The target is a helix-turn-helix domain protein from Betaproteobacteria.

Target sequence: MKTVAIELATPGVSPTQTTPVVQALSALAHGARLAVFRTLVVAGTDGLTPGVMAELLDVAPNTLSHHLKTLMHADLVTQTRSGRHLVYRAQFDRMQSVLAYLTHNCCEGKPCELQP

Starting minibinder: SAEELRQIVRVVEALFEASAEYLERKTEDPEKRRELRRARRRGERDLRRARRRAERAPGGGEVDEEAILRDLARALRHYQETMRRLGLEDRFSS

Structure prediction before any mutation:
């Protein structure tokens, strides 16, 4: 994966041509979904339940469920069961990898050496 | 396309603001928090520049794209370097 990440950071390559990054950007390129994701980022590792998110965002539960499903398909959000509740969390590593790709600077000042 | 770049800038701005808000909340040392706020304001200036470039995107295409991406990279890099200097780099890796 390190070699693939280095090549994806190659100058001159459009960010929209890389499937995993394009999927993440597409999932976030919607005002309501971006708001949902932002709320989970701020919540951090504690995450949030759907009821709390729906109230914080003033969004219908069915609409929120659709947004969360889309974000999960892009690997930006995970869900886990805590007793009777589902808890959703932002995947910070995925977010960081998207941002690193867009900056084109993830490996040039680091030991991104000959590793498969 | 200019529309795509505007979307990318909007997403980066939102992620930057959310990350900065999270880190400021989780950082108890008042001096480190002050440094983070300063870095956040500096990054916001670069992001506003990127947004203005994307909104004015002339028909020129690729050259404007690089300038916009460079502004985004500068904002993120500076904030990341501030986090590293303050020993906060691993707050997002747990």
């Amino acid at each position: 994966m390190k070699t693939v990440a280095i090549e994806l950071a190659t100058p001159g390559v459009s960010p929209t041509q890389t499937t995993p990054v394009v999927q993440a950007l597409s999932a976030l390129a919607h005002g309501a979904r971006l708001a949902v994701f932002r709320t989970l980022v701020v919540a951090g590792t504690d995450g949030l339940t759907p009821g709390v998110m729906a109230e914080l965002l003033d969004v219908a539960p069915n609409t929120l469920s659709h947004h969360l499903k889309t974000l999960m398909h892009a690997d930006l959000v995970t869900q886990t069961r805590s007793g009777r509740h589902l808890v959703y969390r932002a995947q910070f590593d995925r977010m960081q990898s998207v941002l690193a790709y867009l900056t084109h600077n993830c490996c040039e000042g680091k030991p991104c050496e000959l590793q498969p | 396309s200019a529309e795509e770049l505007r979307q990318i800038v909007r997403v980066v701005e939102a992620l930057f603001e959310a990350s900065a808000e999270y880190l400021e909340r989780k950082t108890e040392d008042p001096e480190k928090r002050r440094e983070l706020r300063r870095a956040r304001r500096r990054g916001e200036r670069d992001l506003r520049r990127a947004r203005r470039r994307a909104e004015r995107a002339p028909g020129g295409g690729e050259v404007d794209e690089e300038a916009i991406l460079r502004d985004l990279a500068r904002a993120l890099r500076h904030y990341q370097e501030t986090m590293r200097r303050l020993g906060l780099e691993d707050r997002f890796s747990s």

All structures and binding outcomes here are computed, and none comes from an experiment.

## Three sites on helix 1

What do V11Y, Y22D and R25L do to the binder? The predicted effect is strongly negative. In the parent sequence, V11 rests on target L28, Y22 lies against target V42, G44 and F92, and R25 hydrogen-bonds to the backbone of target V42. The mutant has no reliable pose, so crowding, lost aromatic packing and a missing hydrogen bond donor all remain possible causes.

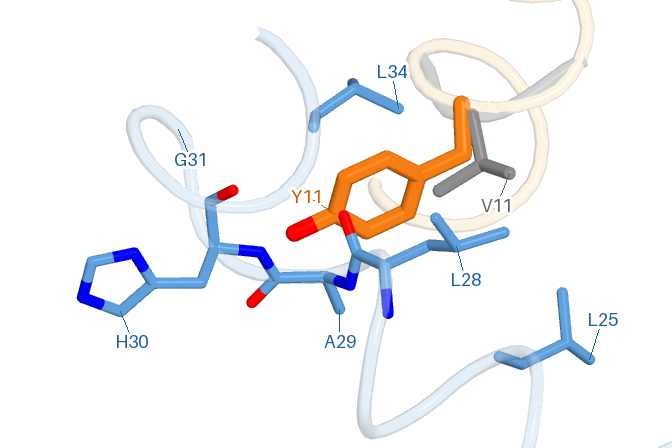
V11Y laid onto the parent's pose near target L28 and L34, with the old side chain gray, the new one orange and target residues blue. Each close-up shows one of several predicted models, with close polar atoms joined by dashes; the text follows the consensus of the predictions, so the two can differ.

## Methionine at 19

How does S19M fare? It is predicted to improve binding and joins the parent sequence. Serine only grazes target V41 and M95, and methionine grazes V41 in a shifted pose. A nonpolar side chain may suit this greasy neighborhood, but the contacts don't explain the gain.

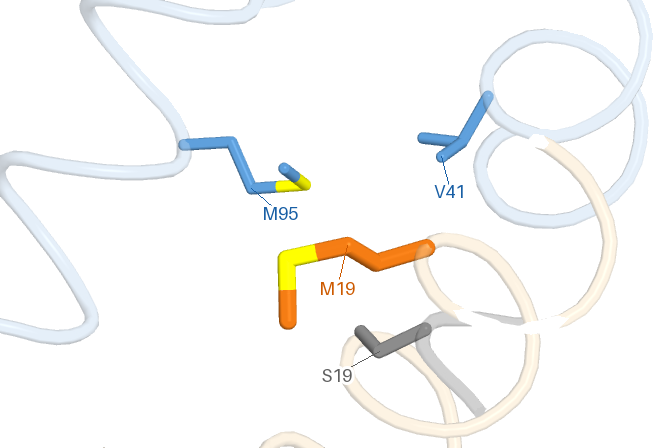
S19M with target V41 and M95.

## Positions 8, 11 and 22

What about I8W, V11D and Y22L together? This mutant ranks far lower. The original residues touch target L102, L28, and V42 and G44, respectively, while their replacements yield no dependable pose. Burying aspartate against leucine could be costly, though no substitution is tested alone.

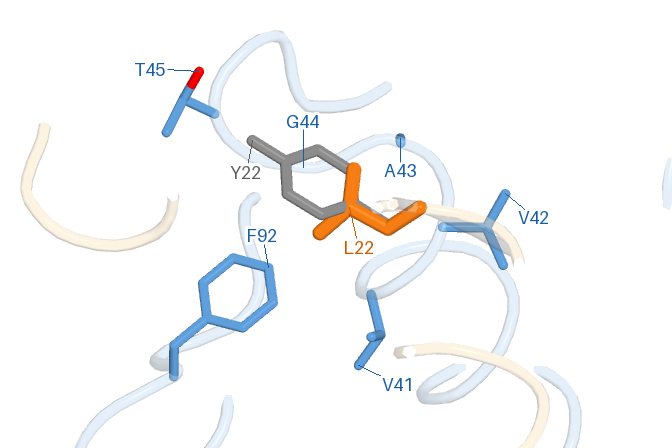
Y22L laid onto the parent's pose near target V42, G44 and F92.

## Charges on helix 1

How do R10E and M19R change things? The pair is computed to be unfavorable. Position 10 skims target L34 either way, while R19 hydrogen-bonds to target Q96 and leans on L99. The pose shifts, adding some contacts but separating binder I8, V12 and A18 from target L102, L99 and R38. The new hydrogen bond may not repay that lost packing.

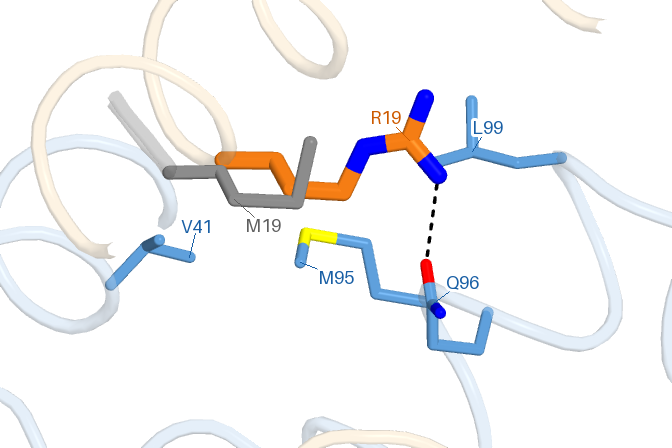
M19R with target V41, M95, Q96 and L99.

## A loop and helix 3

What happens with G60M and L76F? They are predicted to impair binding. Loop position 60 stays off the target, and F76 meets target L99 as leucine does. Binder Q7 even gains a hydrogen bond to the backbone of target A29, so the contacts leave the decline unexplained.

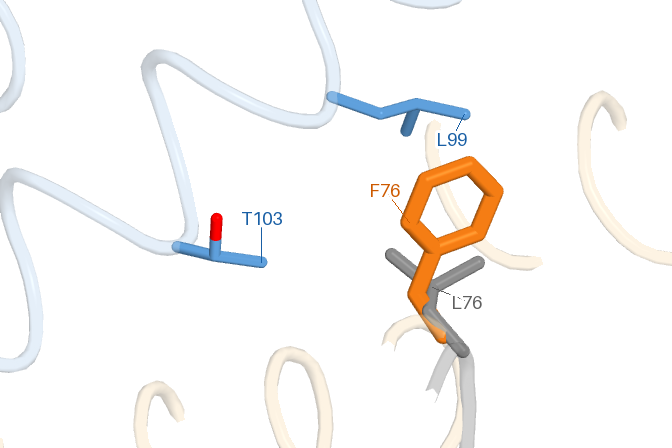
L76F with target L99 and T103.

## Leucine in the tail

What does F92L do in the binder's C-terminal loop? The predicted effect is positive, and the substitution is kept. The old ring sits against the target's own F92, whereas leucine reaches both that residue and target Q96. Binder Y22 also regains its contact with target F92, suggesting that the smaller side chain lets the two share this surface.

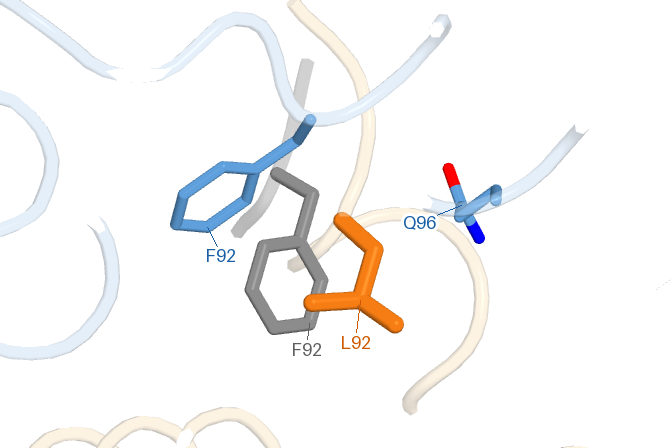
Binder F92L with target F92 and Q96.

## Glutamine in the tail

How does L92Q compare? It ranks much lower. Glutamine gives up leucine's packing on target F92 and Q96 and only brushes D93. Its polar amide is probably a poor partner for the aromatic surface that leucine covers.

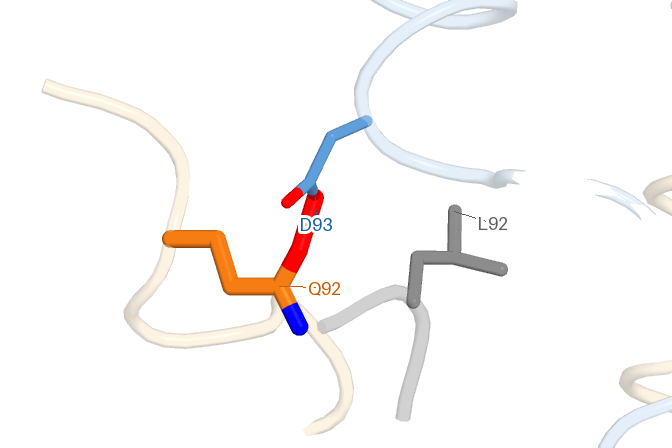
L92Q near target D93, with the parent binder laid onto the new pose.

## Positions 65 and 92

What follows from E65L and L92I? The combination is computed to be highly unfavorable. Position 65 on helix 3 has no lasting target contact before or after, and I92 keeps leucine's partners, target F92 and Q96. Isoleucine's branching near the backbone might fit less well, but the contacts reveal no cause and neither substitution is isolated.

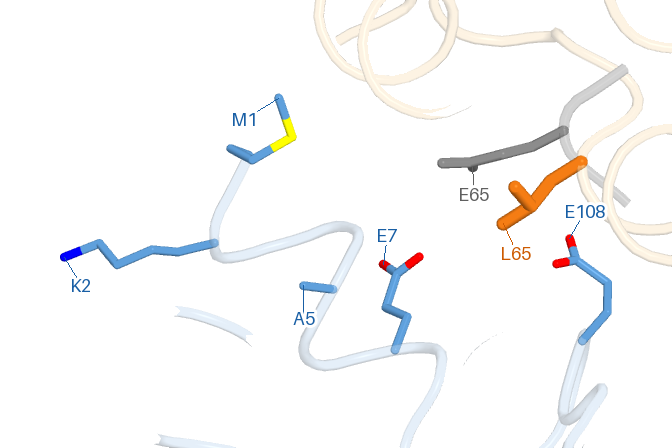
E65L with target M1, K2, A5, E7 and E108.

## Alanine at 15

What is the effect of L15A? It is predicted to impair binding severely. L15, on helix 1, nestles among target F37, M95 and L99, and with alanine there is no trustworthy pose. A methyl group presumably leaves this hydrophobic pocket unfilled, marking the position as an anchor.

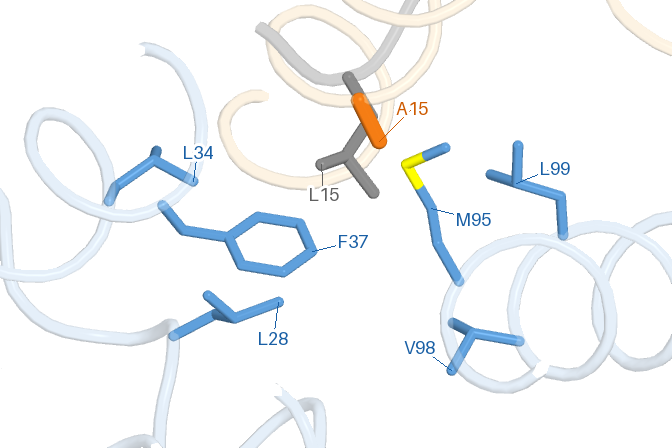
L15A with target F37, M95 and L99.

## Alanine at 65

And E65A? The predicted effect is neutral, and the parent sequence stands. Neither side chain holds a target contact. Losing this charge seems harmless, which points suspicion for the earlier drop toward L92I, although leucine at 65 could behave differently from alanine.

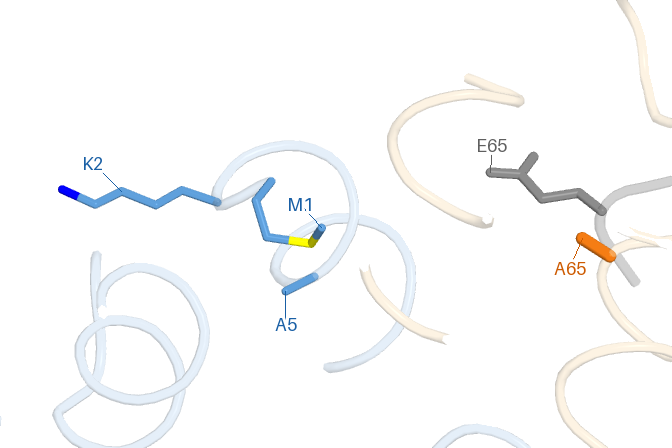
E65A with target M1, K2 and A5.

## A ring at 21

How does E21F fare on helix 1? The mutant ranks far below the parent sequence. Both side chains lie against target V42, but binder A18 now loses target R38. The rigid ring may disturb the helix's seating, or the negative charge may be useful near that arginine.

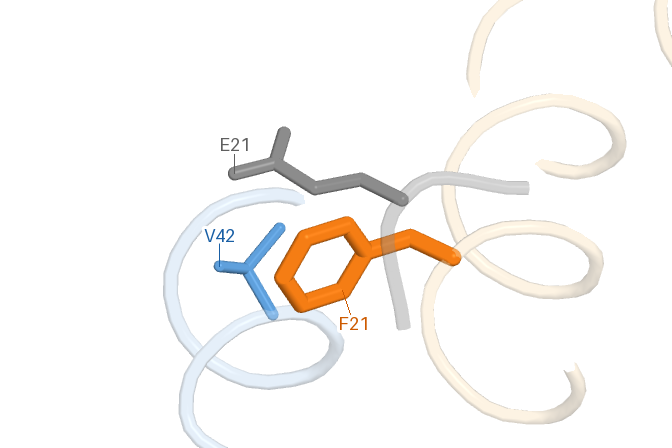
E21F with target V42.

## A charge reversal on helix 3

What does E66K bring? Predicted binding is essentially unchanged, and it is not kept. Neither glutamate nor lysine engages the target steadily, which probably explains the tolerance. Binder L76 picks up target T103, without evident benefit.

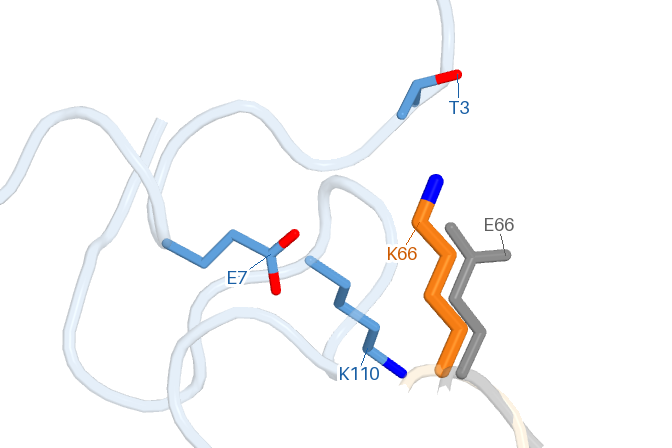
E66K with target T3, E7 and K110.

## Positions 69 and 91

What about L69F with R91L? The pair is computed to be favorable, and both enter the parent sequence. On helix 3, F69 meets target C106 as leucine does, and L76 gains target T103. Tail position 91 only skims target F92 either way. More nonpolar surface may help, but neither substitution can take the credit alone.

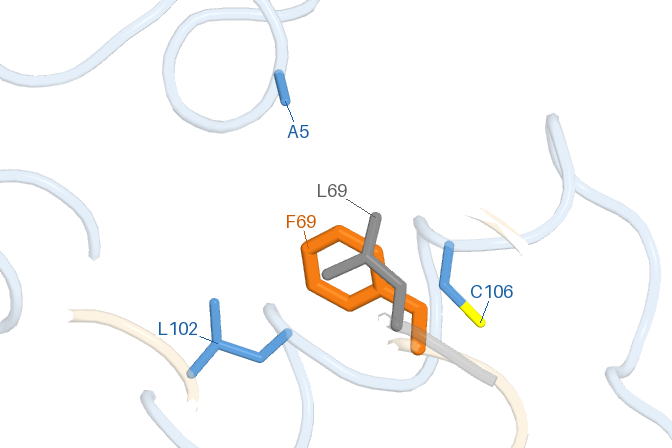
L69F with target A5, L102 and C106.

## Three acidic substitutions

What do E4D, R42E and R70E do? The mutant ranks about level with the parent sequence, which is retained. The shorter D4 loses glutamate's hydrogen bond to target T3, while positions 42 and 70, on helices 2 and 3, stay clear of the target. That bond and those charges appear to matter little, unless their effects cancel.

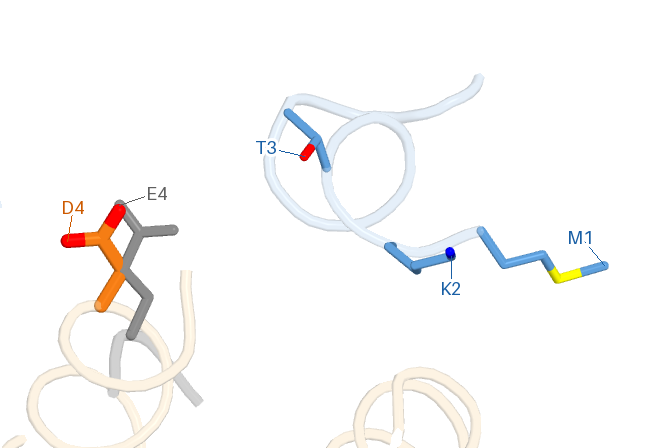
E4D with target M1, K2 and T3.

## Positions 15, 77 and 94

How do L15W, R77M and S94N work out? They are predicted to improve binding, and all are carried forward. W15 keeps target F37, M95 and L99 and extends to V41 and F92. M77 finds target P111, where arginine has no steady partner. S94 barely reaches target D93, but N94 hydrogen-bonds to the backbone of target A90 and F92 and lies against Q91 and F92.

Binder I8, V12 and M19 lose some packing. A fuller pocket and a fastened tail plausibly outweigh that, though each substitution's share is unknown.

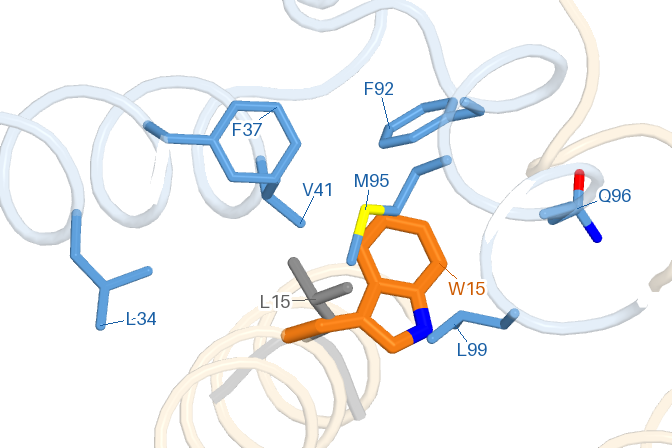
L15W with target F37, V41, F92, M95 and L99.

## Positions 8, 76 and 91

What comes of I8Y, L76I and L91N? The predicted effect is sharply negative. Y8 settles on target L25, which isoleucine only grazes, and I76 keeps target L99. N91 loses leucine's light touch on target F92, while binder N94 loses its hydrogen bond to target A90 and its packing on F92. A loosened tail may be responsible, but the cause is not isolated.

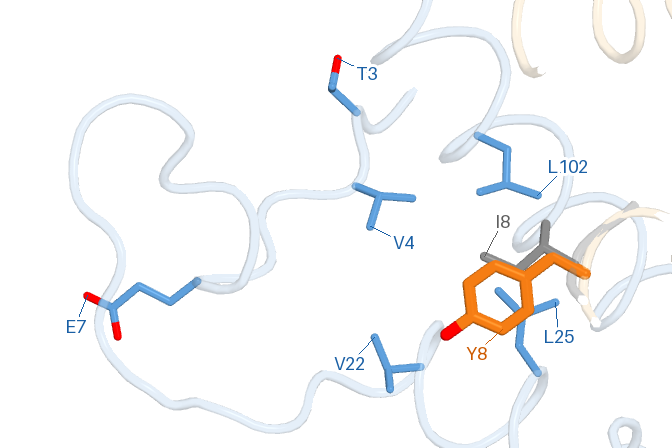
I8Y with target T3, V4, L25 and L102.

## What this target wants

The best design carries L15W, S19M, L69F, R77M, R91L, F92L and S94N. It ranks far above the start, with a confidently predicted interface.

Final sequence: SAEELRQIVRVVEAWFEAMAEYLERKTEDPEKRRELRRARRRGERDLRRARRRAERAPGGGEVDEEAIFRDLARALMHYQETMRRLGLEDLLSN

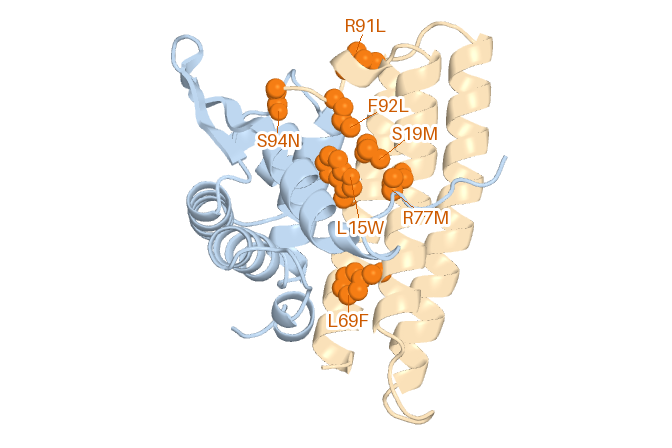
The final complex, with the target pale blue, the binder pale orange and the side chains that differ from the start as orange spheres.

The predictions favor a largely hydrophobic interface built around binder position 15, with a large nonpolar side chain filling the pocket at target F37, M95 and L99. Along helix 1, the best design keeps small V11, A14 and A18 against target L28, L34, R38 and V41, then E21, Y22 and R25 around target V42, with R25 bonding to the backbone. Methionine is preferred to serine at 19.

On helix 3, the favored arrangement sets nonpolar F69, A73, L76 and M77 against target L102, T103, L99 and P111. In the tail, leucine fares best at 92, and N94 supplies backbone hydrogen bonds, though its benefit is seen only in combination.

The predictions argue against alanine at 15, phenylalanine at 21 and glutamine at 92, and less certainly against isoleucine at 92 or changing 11 and 22 together. Charge changes away from the interface make little computed difference.